# Designing a nanobody against a GreA/GreB C-terminal domain protein

Target, a Gammaproteobacteria protein containing a transcription elongation factor GreA/GreB C-terminal domain: MYRKKQLREIDRRIRYLVKRLEVVKAVDKKPADQSRIFFGAWVELEDLDAGGIEVYRLVGADEIDIDRGWISVDSPMAKALLKKQEGDEVIVSRPKGETCFEVSRVSYDPF

Starting nanobody (VHH): QVQLVETGGGLVQAGGSLRLSCVASGGTDSIFSMGWFRQAPGKERDFVAGILAVDGTTYYQDSVKGRFTISRDNAKNTVYLQMNSLKPEDTAVYYCKARLKRENRYSPPESVWGRGTLVTVSS

Computed backbone of the complex, before any changes:
Amino acid sequence: MYRKKQLREIDRRIRYLVKRLEVVKAVDKKPADQSRIFFGAWVELEDLDAGGIEVYRLVGADEIDIDRGWISVDSPMAKALLKKQEGDEVIVSRPKGETCFEVSRVSYDPF
Amino acid sequence: QVQLVETGGGLVQAGGSLRLSCVASGGTDSIFSMGWFRQAPGKERDFVAGILAVDGTTYYQDSVKGRFTISRDNAKNTVYLQMNSLKPEDTAVYYCKARLKRENRYSPPESVWGRGTLVTVSS
């Protein structure tokens, strides 16, 4: 068993969770219908073609952080997500074809 | 495992151009975004430009807008940074970074860095 690697992963997860608790305090307003994707939503997607999970947050232009998945509400990806809810399919066109996602979670609290 | 290799750094005179390349290999379908960061001597590593894998949307730090262009060749799994109108303050080690897709909502996002390529802009 490689105990040193396990300890580093646990420590990284703790630091990640602590940072998420700090972000929770920054959320000021929530929409009336929190089951659907609007401005400020945290969105989890399952890639139905290639597999894997993608997480986005829909923000204003001044809060964009591509590294965190914080995308402009005006971006092509965000426009495809707006008003969708858990269980919905979302199709995104790319130069080499379409990618199909399923919305697996919507939240107005960080995740 | 995703691996990143940068090339294209070197010495160039102010006003000149360079094109940096970052070739991604291994598990490249797991890439969420790619970008360029730079670190000048005595300074922290700063974001330069990024590209989102899902739709190709690009983002730039204000100081490089209009001079630098990030692009991607999907067939080659390569991201480029075209740097035009270079200034001495652009001198730095330039790093390629890939942010990976998360395994689940509770896993921290993972990143992979290249080893960097030195860009020196002389007066």

The target's site includes strand residues Glu44, Asp47 and Ile53 through Tyr56, the stretch from Ile64 to Gly69, and helical Pro76 and Met77. Numbering is sequential along each chain, without an antibody scheme. All structures and binding outcomes here are computed, not measured.

Substitutions are always in the binder. Each design is compared with the baseline, the best design up to that point, initially the starting nanobody.

## 1. Asp29Ser + Tyr59Met

Binder Asp29 (CDR1) has no consistent partner, while Tyr59 (CDR2) lies against target Ile64 and Ile66. What happens to affinity when Asp29Ser + Tyr59Met is introduced?

Prediction: Affinity rises sharply. This becomes the baseline.

Ser29 grazes target Ala50, and Met59 adds target Asp65 to the isoleucine contacts. Binder Asp55 and Thr57 now meet target Pro76 and Ile66, respectively. Removing a negative charge near an acidic surface may help, as may the extra packing, but neither substitution is isolated.

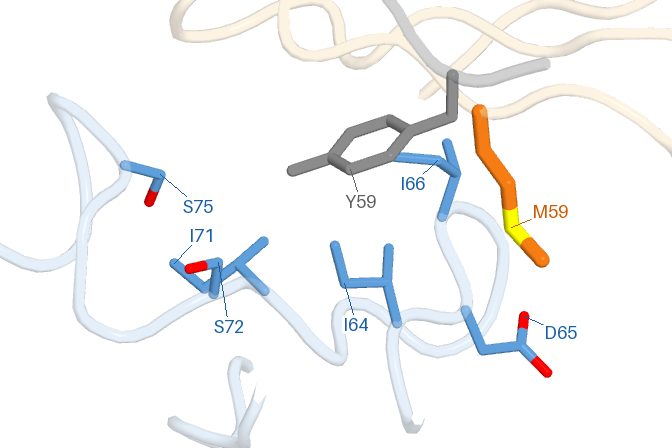
Tyr59Met beside target Ile64, Asp65 and Ile66, with the old side chain gray, the new one orange and target residues blue. In every panel, a dashed line is a polar contact in that particular model; the text follows the consensus of the predictions, so the two can differ.

## 2. Leu52Arg + Val54Thr

In CDR2, Leu52 contacts target Tyr56 and Ile66, while Val54 nestles among target Tyr56, Met77, Val92, Arg94 and Phe101. Is binding increased, decreased or unchanged by Leu52Arg + Val54Thr?

Prediction: Greatly decreased.

No reliable binding arrangement emerges. Introducing a charge and a hydroxyl probably suits these largely hydrophobic surroundings poorly.

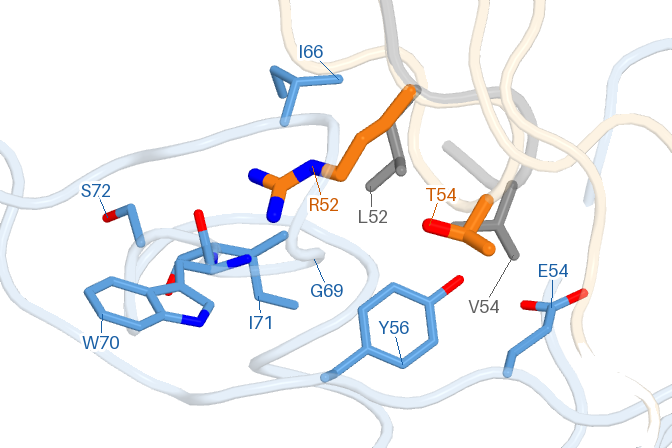
Leu52Arg + Val54Thr overlaid on the baseline pose, near target Tyr56 and Ile66.

## 3. Leu52His + Thr57Glu + Arg102Phe

Binder Leu52 bridges target Tyr56 and Ile66, Thr57 touches that same isoleucine, and Arg102 (CDR3) forms a backbone-to-backbone hydrogen bond with target Ile53. Is Leu52His + Thr57Glu + Arg102Phe enhancing, neutral or detrimental to affinity?

Prediction: Strongly detrimental.

His52 hydrogen-bonds to target Tyr56 but loses Ile66, which Glu57 only skims. Phe102 keeps the backbone bond and rests against target Ile53 and Val55. These additions may not repay the poorer hydrophobic cover of Ile66.

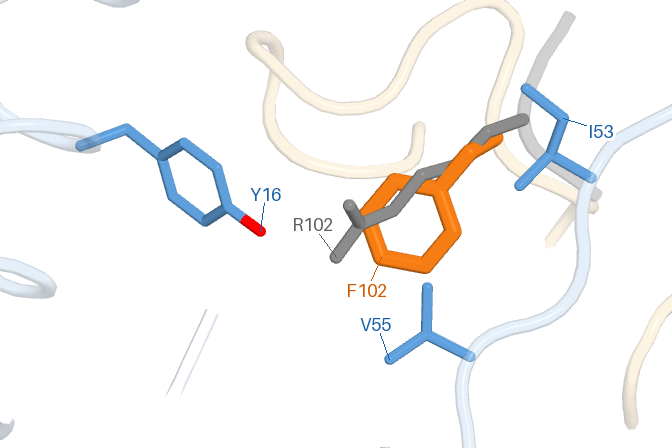
Arg102Phe near target Tyr16, Ile53 and Val55, with the old binder overlaid on the new pose.

## 4. Val54Asn + Arg105Lys

Binder Val54 occupies the pocket around target Met77 and Phe101. Binder Arg105 (CDR3) salt-bridges to target Glu44, close to the target's own Arg105. What happens to binding if we go with Val54Asn + Arg105Lys?

Prediction: It gets much weaker.

The binder's placement becomes uncertain. Lysine preserves the charge, so polar asparagine in a greasy pocket is the likelier cause.

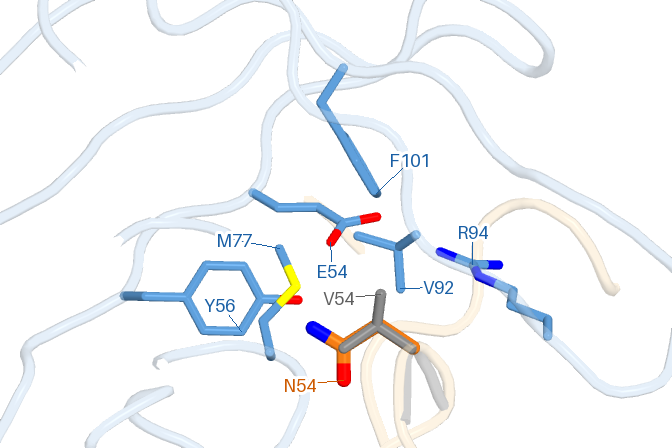
Val54Asn overlaid on the baseline pose, among target Tyr56, Met77, Val92 and Phe101.

## 5. Phe32Pro + Leu52Trp + Thr57Val

Binder Phe32 (CDR1) covers target Glu54, Tyr56 and Gly69. Leu52 and Thr57 both touch target Ile66, and Leu52 also meets Tyr56. Should we expect Phe32Pro + Leu52Trp + Thr57Val to improve the binder?

Prediction: No, expect a steep decline.

Pro32 retains only target Glu54, and Val57 just reaches target Pro76. Trp52 spreads across target Tyr56, Asp65, Ile66 and Gly69 through Ile71. That broader footprint apparently cannot offset losing the phenyl ring, or itself distorts the fit.

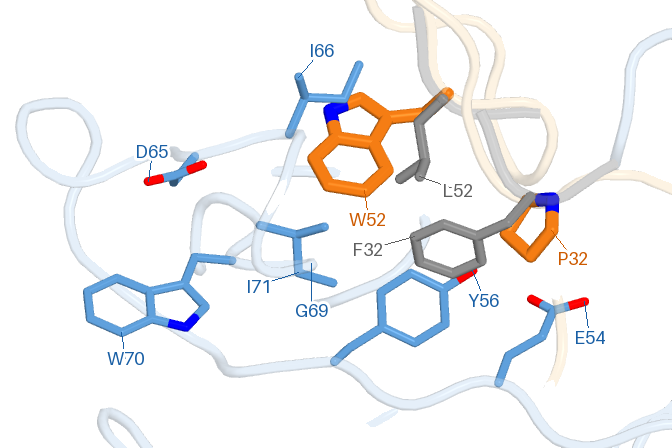
Phe32Pro + Leu52Trp near target Glu54, Tyr56, Ile66 and Trp70.

## 6. Gly50Lys + Val54Tyr

Binder Gly50 (CDR2) lightly touches target Ile66, and Val54 sits among target Tyr56, Met77, Val92, Arg94 and Phe101. Which bin fits Gly50Lys + Val54Tyr: stronger binder, weaker binder or no change?

Prediction: Much weaker binder.

The complex has no dependable geometry. Both replacements add considerable bulk, and either could crowd the interface.

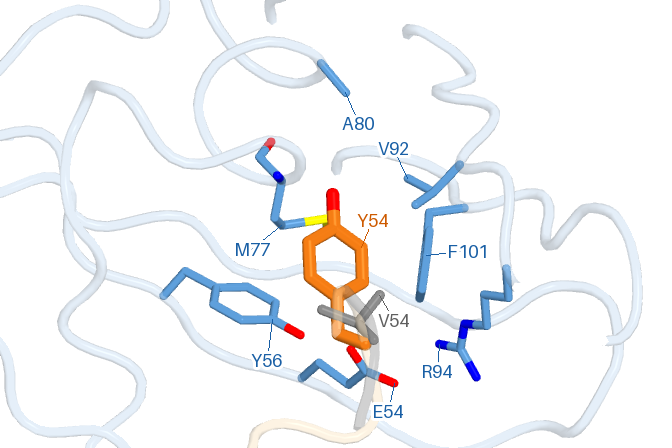
Val54Tyr overlaid on the baseline pose, near target Met77, Val92 and Phe101.

## 7. Ser29Met + Phe32Met + Arg105Tyr

Binder Ser29 grazes target Ala50, Phe32 spans target Glu54, Tyr56 and Gly69, and binder Arg105 pairs with target Glu44. What happens to affinity with Ser29Met + Phe32Met + Arg105Tyr?

Prediction: Affinity falls sharply.

Met29 remains peripheral, Met32 misses target Gly69, and Tyr105 touches target Glu44 without a salt bridge. Losing the ring and the charge pair could both contribute.

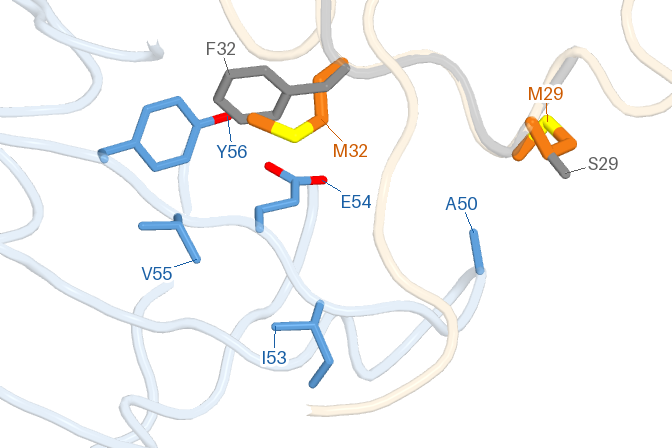
Ser29Met + Phe32Met near target Ala50, Glu54 and Tyr56, with the old binder overlaid on the new pose.

## 8. Phe32Asn + Met59Phe + Arg99Lys

Binder Phe32 lies over target Glu54, Tyr56 and Gly69, Met59 follows target Ile64 through Ile66, and Arg99 (CDR3) brushes target Asp67. Is binding increased, decreased or unchanged by Phe32Asn + Met59Phe + Arg99Lys?

Prediction: Greatly decreased.

No trustworthy pose is found. Exchanging an aromatic face for a small amide is the most drastic chemical change, though the other substitutions may share responsibility.

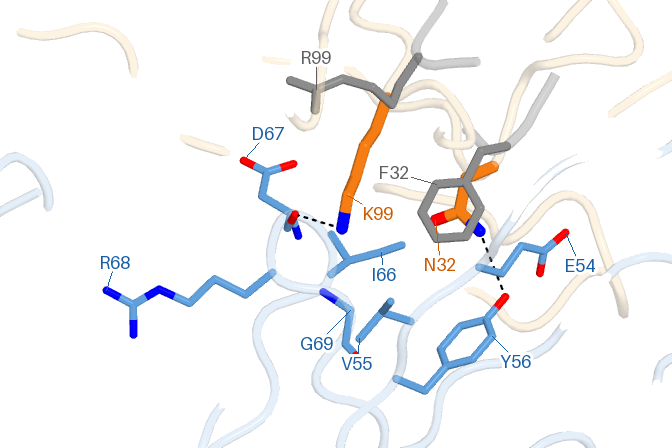
Phe32Asn + Arg99Lys near target Glu54, Tyr56 and Asp67.

## 9. Ser33Ile + Arg102Tyr

Binder Ser33 (CDR1) hydrogen-bonds to target Asp67, and Arg102 pairs its backbone with target Ile53. Is Ser33Ile + Arg102Tyr enhancing, neutral or detrimental to affinity?

Prediction: Detrimental.

Ile33 leans on target Ile66, while Tyr102 keeps the backbone bond and contacts target Ile53 and Val55. Meanwhile, binder Phe32 loses target Gly69 and Leu52 loses target Ile66, suggesting that added bulk displaces useful neighbors.

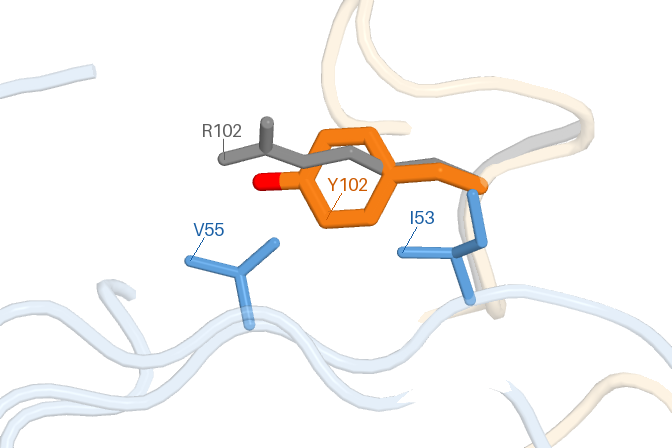
Arg102Tyr beside target Ile53 and Val55, with the old binder overlaid on the new pose.

## 10. Thr57Ile + Arg99Phe

Binder Thr57 rests against target Ile66, and Arg99 lightly contacts target Asp67. What happens to binding if we go with Thr57Ile + Arg99Phe?

Prediction: It gets much weaker.

The binder finds no convincing placement. Phenylalanine removes a positive charge beside an aspartate, and isoleucine may be too large, but these explanations remain guesses.

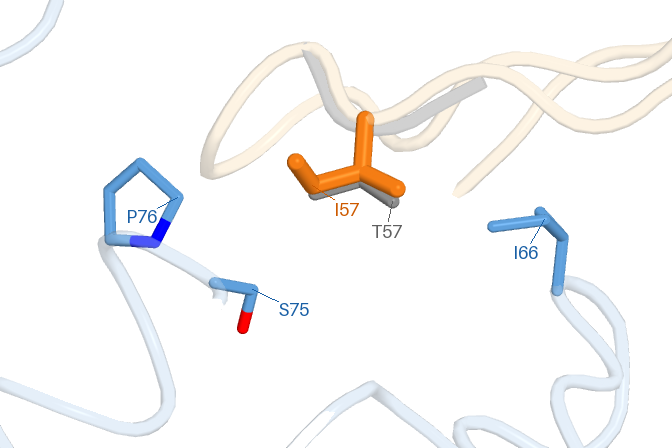
Thr57Ile overlaid on the baseline pose, near target Ile66, Ser75 and Pro76.

## 11. Phe32Gln + Ser33Thr

Binder Phe32 contacts target Glu54, Tyr56 and Gly69, while Ser33 hydrogen-bonds to target Asp67. Should we expect Phe32Gln + Ser33Thr to improve the binder?

Prediction: No, expect a decline.

Gln32 keeps target Glu54 and Tyr56 and hydrogen-bonds to the backbone of target Val55, but misses Gly69. Thr33 trades its predecessor's hydrogen bond for contact with target Ile66. Glutamine's new bond may be poor compensation for aromatic packing.

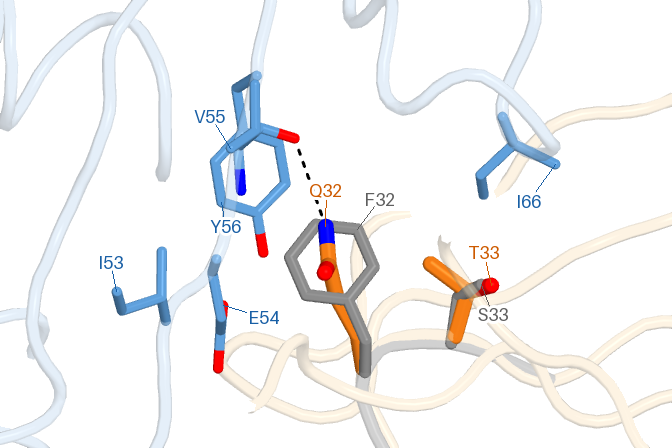
Phe32Gln + Ser33Thr near target Val55, Tyr56 and Ile66, with the old binder overlaid on the new pose.

## 12. Leu52Glu + Thr57Lys

Binder Leu52 and Thr57 share target Ile66, with Leu52 also against target Tyr56. Which bin fits Leu52Glu + Thr57Lys: stronger binder, weaker binder or no change?

Prediction: Much weaker binder.

The binder adopts a different pose, with Glu52 skimming target Lys84 and Ile91, and Lys57 near target Ala80 and Ile91. Burying charges against the original hydrophobic patch is probably too costly.

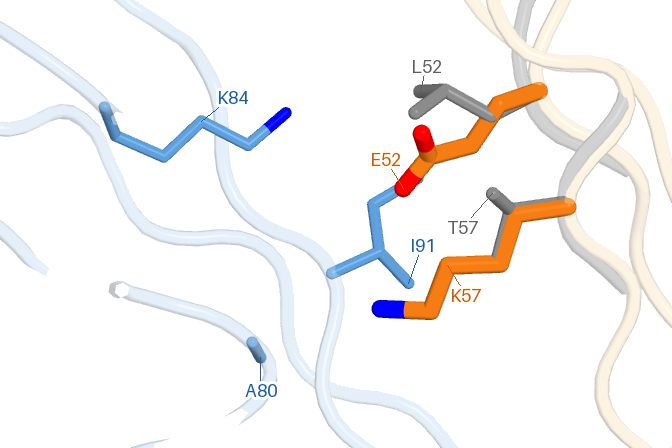
Leu52Glu + Thr57Lys near target Ala80, Lys84 and Ile91, with the old binder overlaid on the new pose.

## 13. Ser33Thr + Met59Tyr

Binder Ser33 hydrogen-bonds to target Asp67, and Met59 lies along target Ile64, Asp65 and Ile66. What happens to affinity with Ser33Thr + Met59Tyr?

Prediction: Affinity rises. This becomes the baseline.

Thr33 lightly touches target Ile66 and Asp67, and the restored Tyr59 contacts target Ile64 and Ile66. Binder Phe47, Arg99 and Lys101 gain packing against target Ile66, Asp67 and Gly52, respectively. Other contacts disappear, so the cause is unclear. Because Ser33Thr also appears in design 11, that decline now points more toward Phe32Gln.

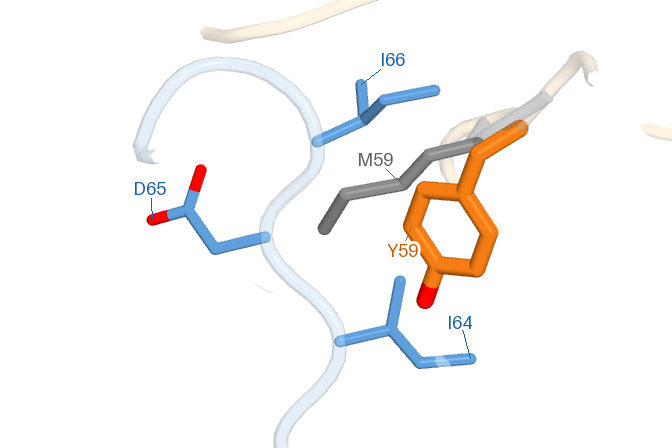
Met59Tyr beside target Ile64, Asp65 and Ile66.

## 14. Met34Val + Thr57Ser + Tyr59Glu

Binder Met34 (CDR1) has no consistent partner, Thr57 now only grazes target Ile66 and Pro76, and Tyr59 contacts target Ile64 and Ile66. Is binding increased, decreased or unchanged by Met34Val + Thr57Ser + Tyr59Glu?

Prediction: Increased. This becomes the baseline.

Val34 likewise lacks a steady partner, and Ser57 makes only light contacts. Glu59 lies along target Ile64 through Ile66 and hydrogen-bonds to the Ile66 backbone, despite the nearby negative charge of target Asp65. Binder Thr33 settles against target Ile66, and Asp55 against target Pro76 and Met77. The new bond and closer fit plausibly outweigh the repulsion, though no substitution is isolated.

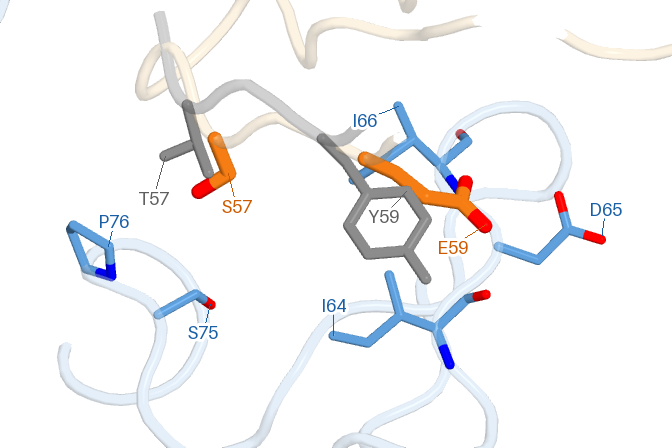
Thr57Ser + Tyr59Glu near target Ile64, Asp65, Ile66 and Pro76.

## 15. Phe32Leu + Leu52Val + Lys101Asp

Binder Phe32 covers target Glu54, Tyr56 and Gly69, Leu52 bridges target Tyr56 and Ile66, and Lys101 (CDR3) salt-bridges to target Asp47 and Glu54. Is Phe32Leu + Leu52Val + Lys101Asp enhancing, neutral or detrimental to affinity?

Prediction: Detrimental.

Leu32 keeps only target Glu54, Val52 keeps only target Ile66, and Asp101 forfeits the salt bridges. Uncovering target Tyr56 and reversing a complementary charge probably both hurt.

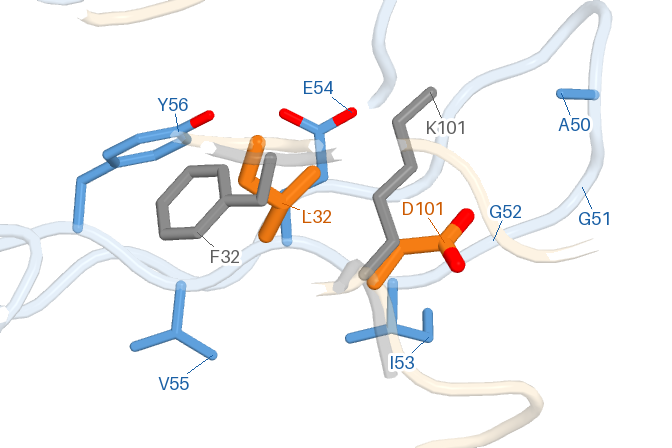
Phe32Leu + Lys101Asp near target Gly52, Glu54 and Tyr56.

## 16. Thr33Glu + Asp55Thr

Binder Thr33 touches target Ile66. Asp55 (CDR2) sits against target Pro76 and Met77 and hydrogen-bonds to the Met77 backbone. What happens to binding if we go with Thr33Glu + Asp55Thr?

Prediction: It gets much weaker.

No credible arrangement is found. Glutamate would bring negative charge near target Asp67, and threonine may fail to reproduce aspartate's hydrogen bond.

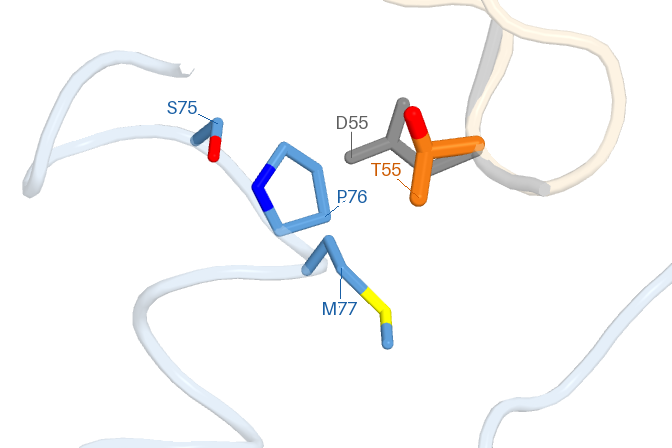
Asp55Thr overlaid on the baseline pose, beside target Ser75, Pro76 and Met77.

## What this target wants from a binder

Design 14 is the best overall, with a confidently modelled interface and predicted binding far better than the start. It carries Asp29Ser + Ser33Thr + Met34Val + Thr57Ser + Tyr59Glu.

Final sequence: QVQLVETGGGLVQAGGSLRLSCVASGGTSSIFTVGWFRQAPGKERDFVAGILAVDGSTEYQDSVKGRFTISRDNAKNTVYLQMNSLKPEDTAVYYCKARLKRENRYSPPESVWGRGTLVTVSS

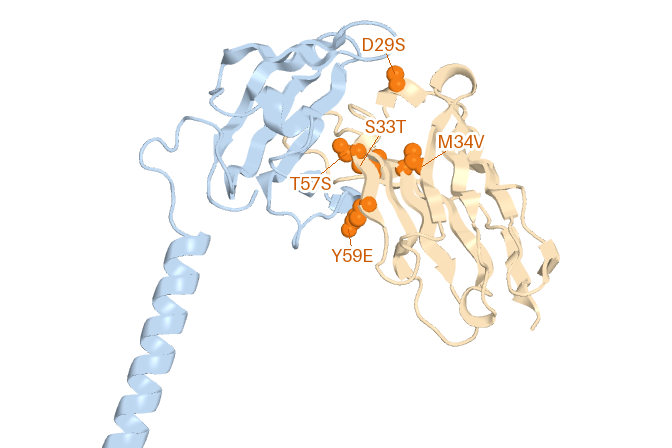
The final complex, with the target pale blue, the binder pale orange and side chains that differ from the start as orange spheres.

The predictions favor a closely fitted hydrophobic center: aromatic binder Phe32 and aliphatic Leu52 over target Tyr56, and compact Val54 among target Met77, Val92 and Phe101. Every design replacing one of these fares worse, although always alongside other substitutions.

Around that center, they favor positive charges facing the target's acids: binder Lys97 and Arg99 at Asp67, Lys101 at Asp47 and Glu54, and Arg105 at Glu44. Binder Asp55 and Glu59 hydrogen-bond to the target backbone at Met77 and Ile66, though position 59 also accommodates methionine and tyrosine. Binder Arg102 pairs with target Ile53 through its backbone, and small hydroxyl side chains suit binder positions 29, 33 and 57.

The predictions argue against polar, charged or differently sized residues in the hydrophobic center, bulk or charge at binder positions 33, 50 and 57, and giving up the CDR3 salt bridges.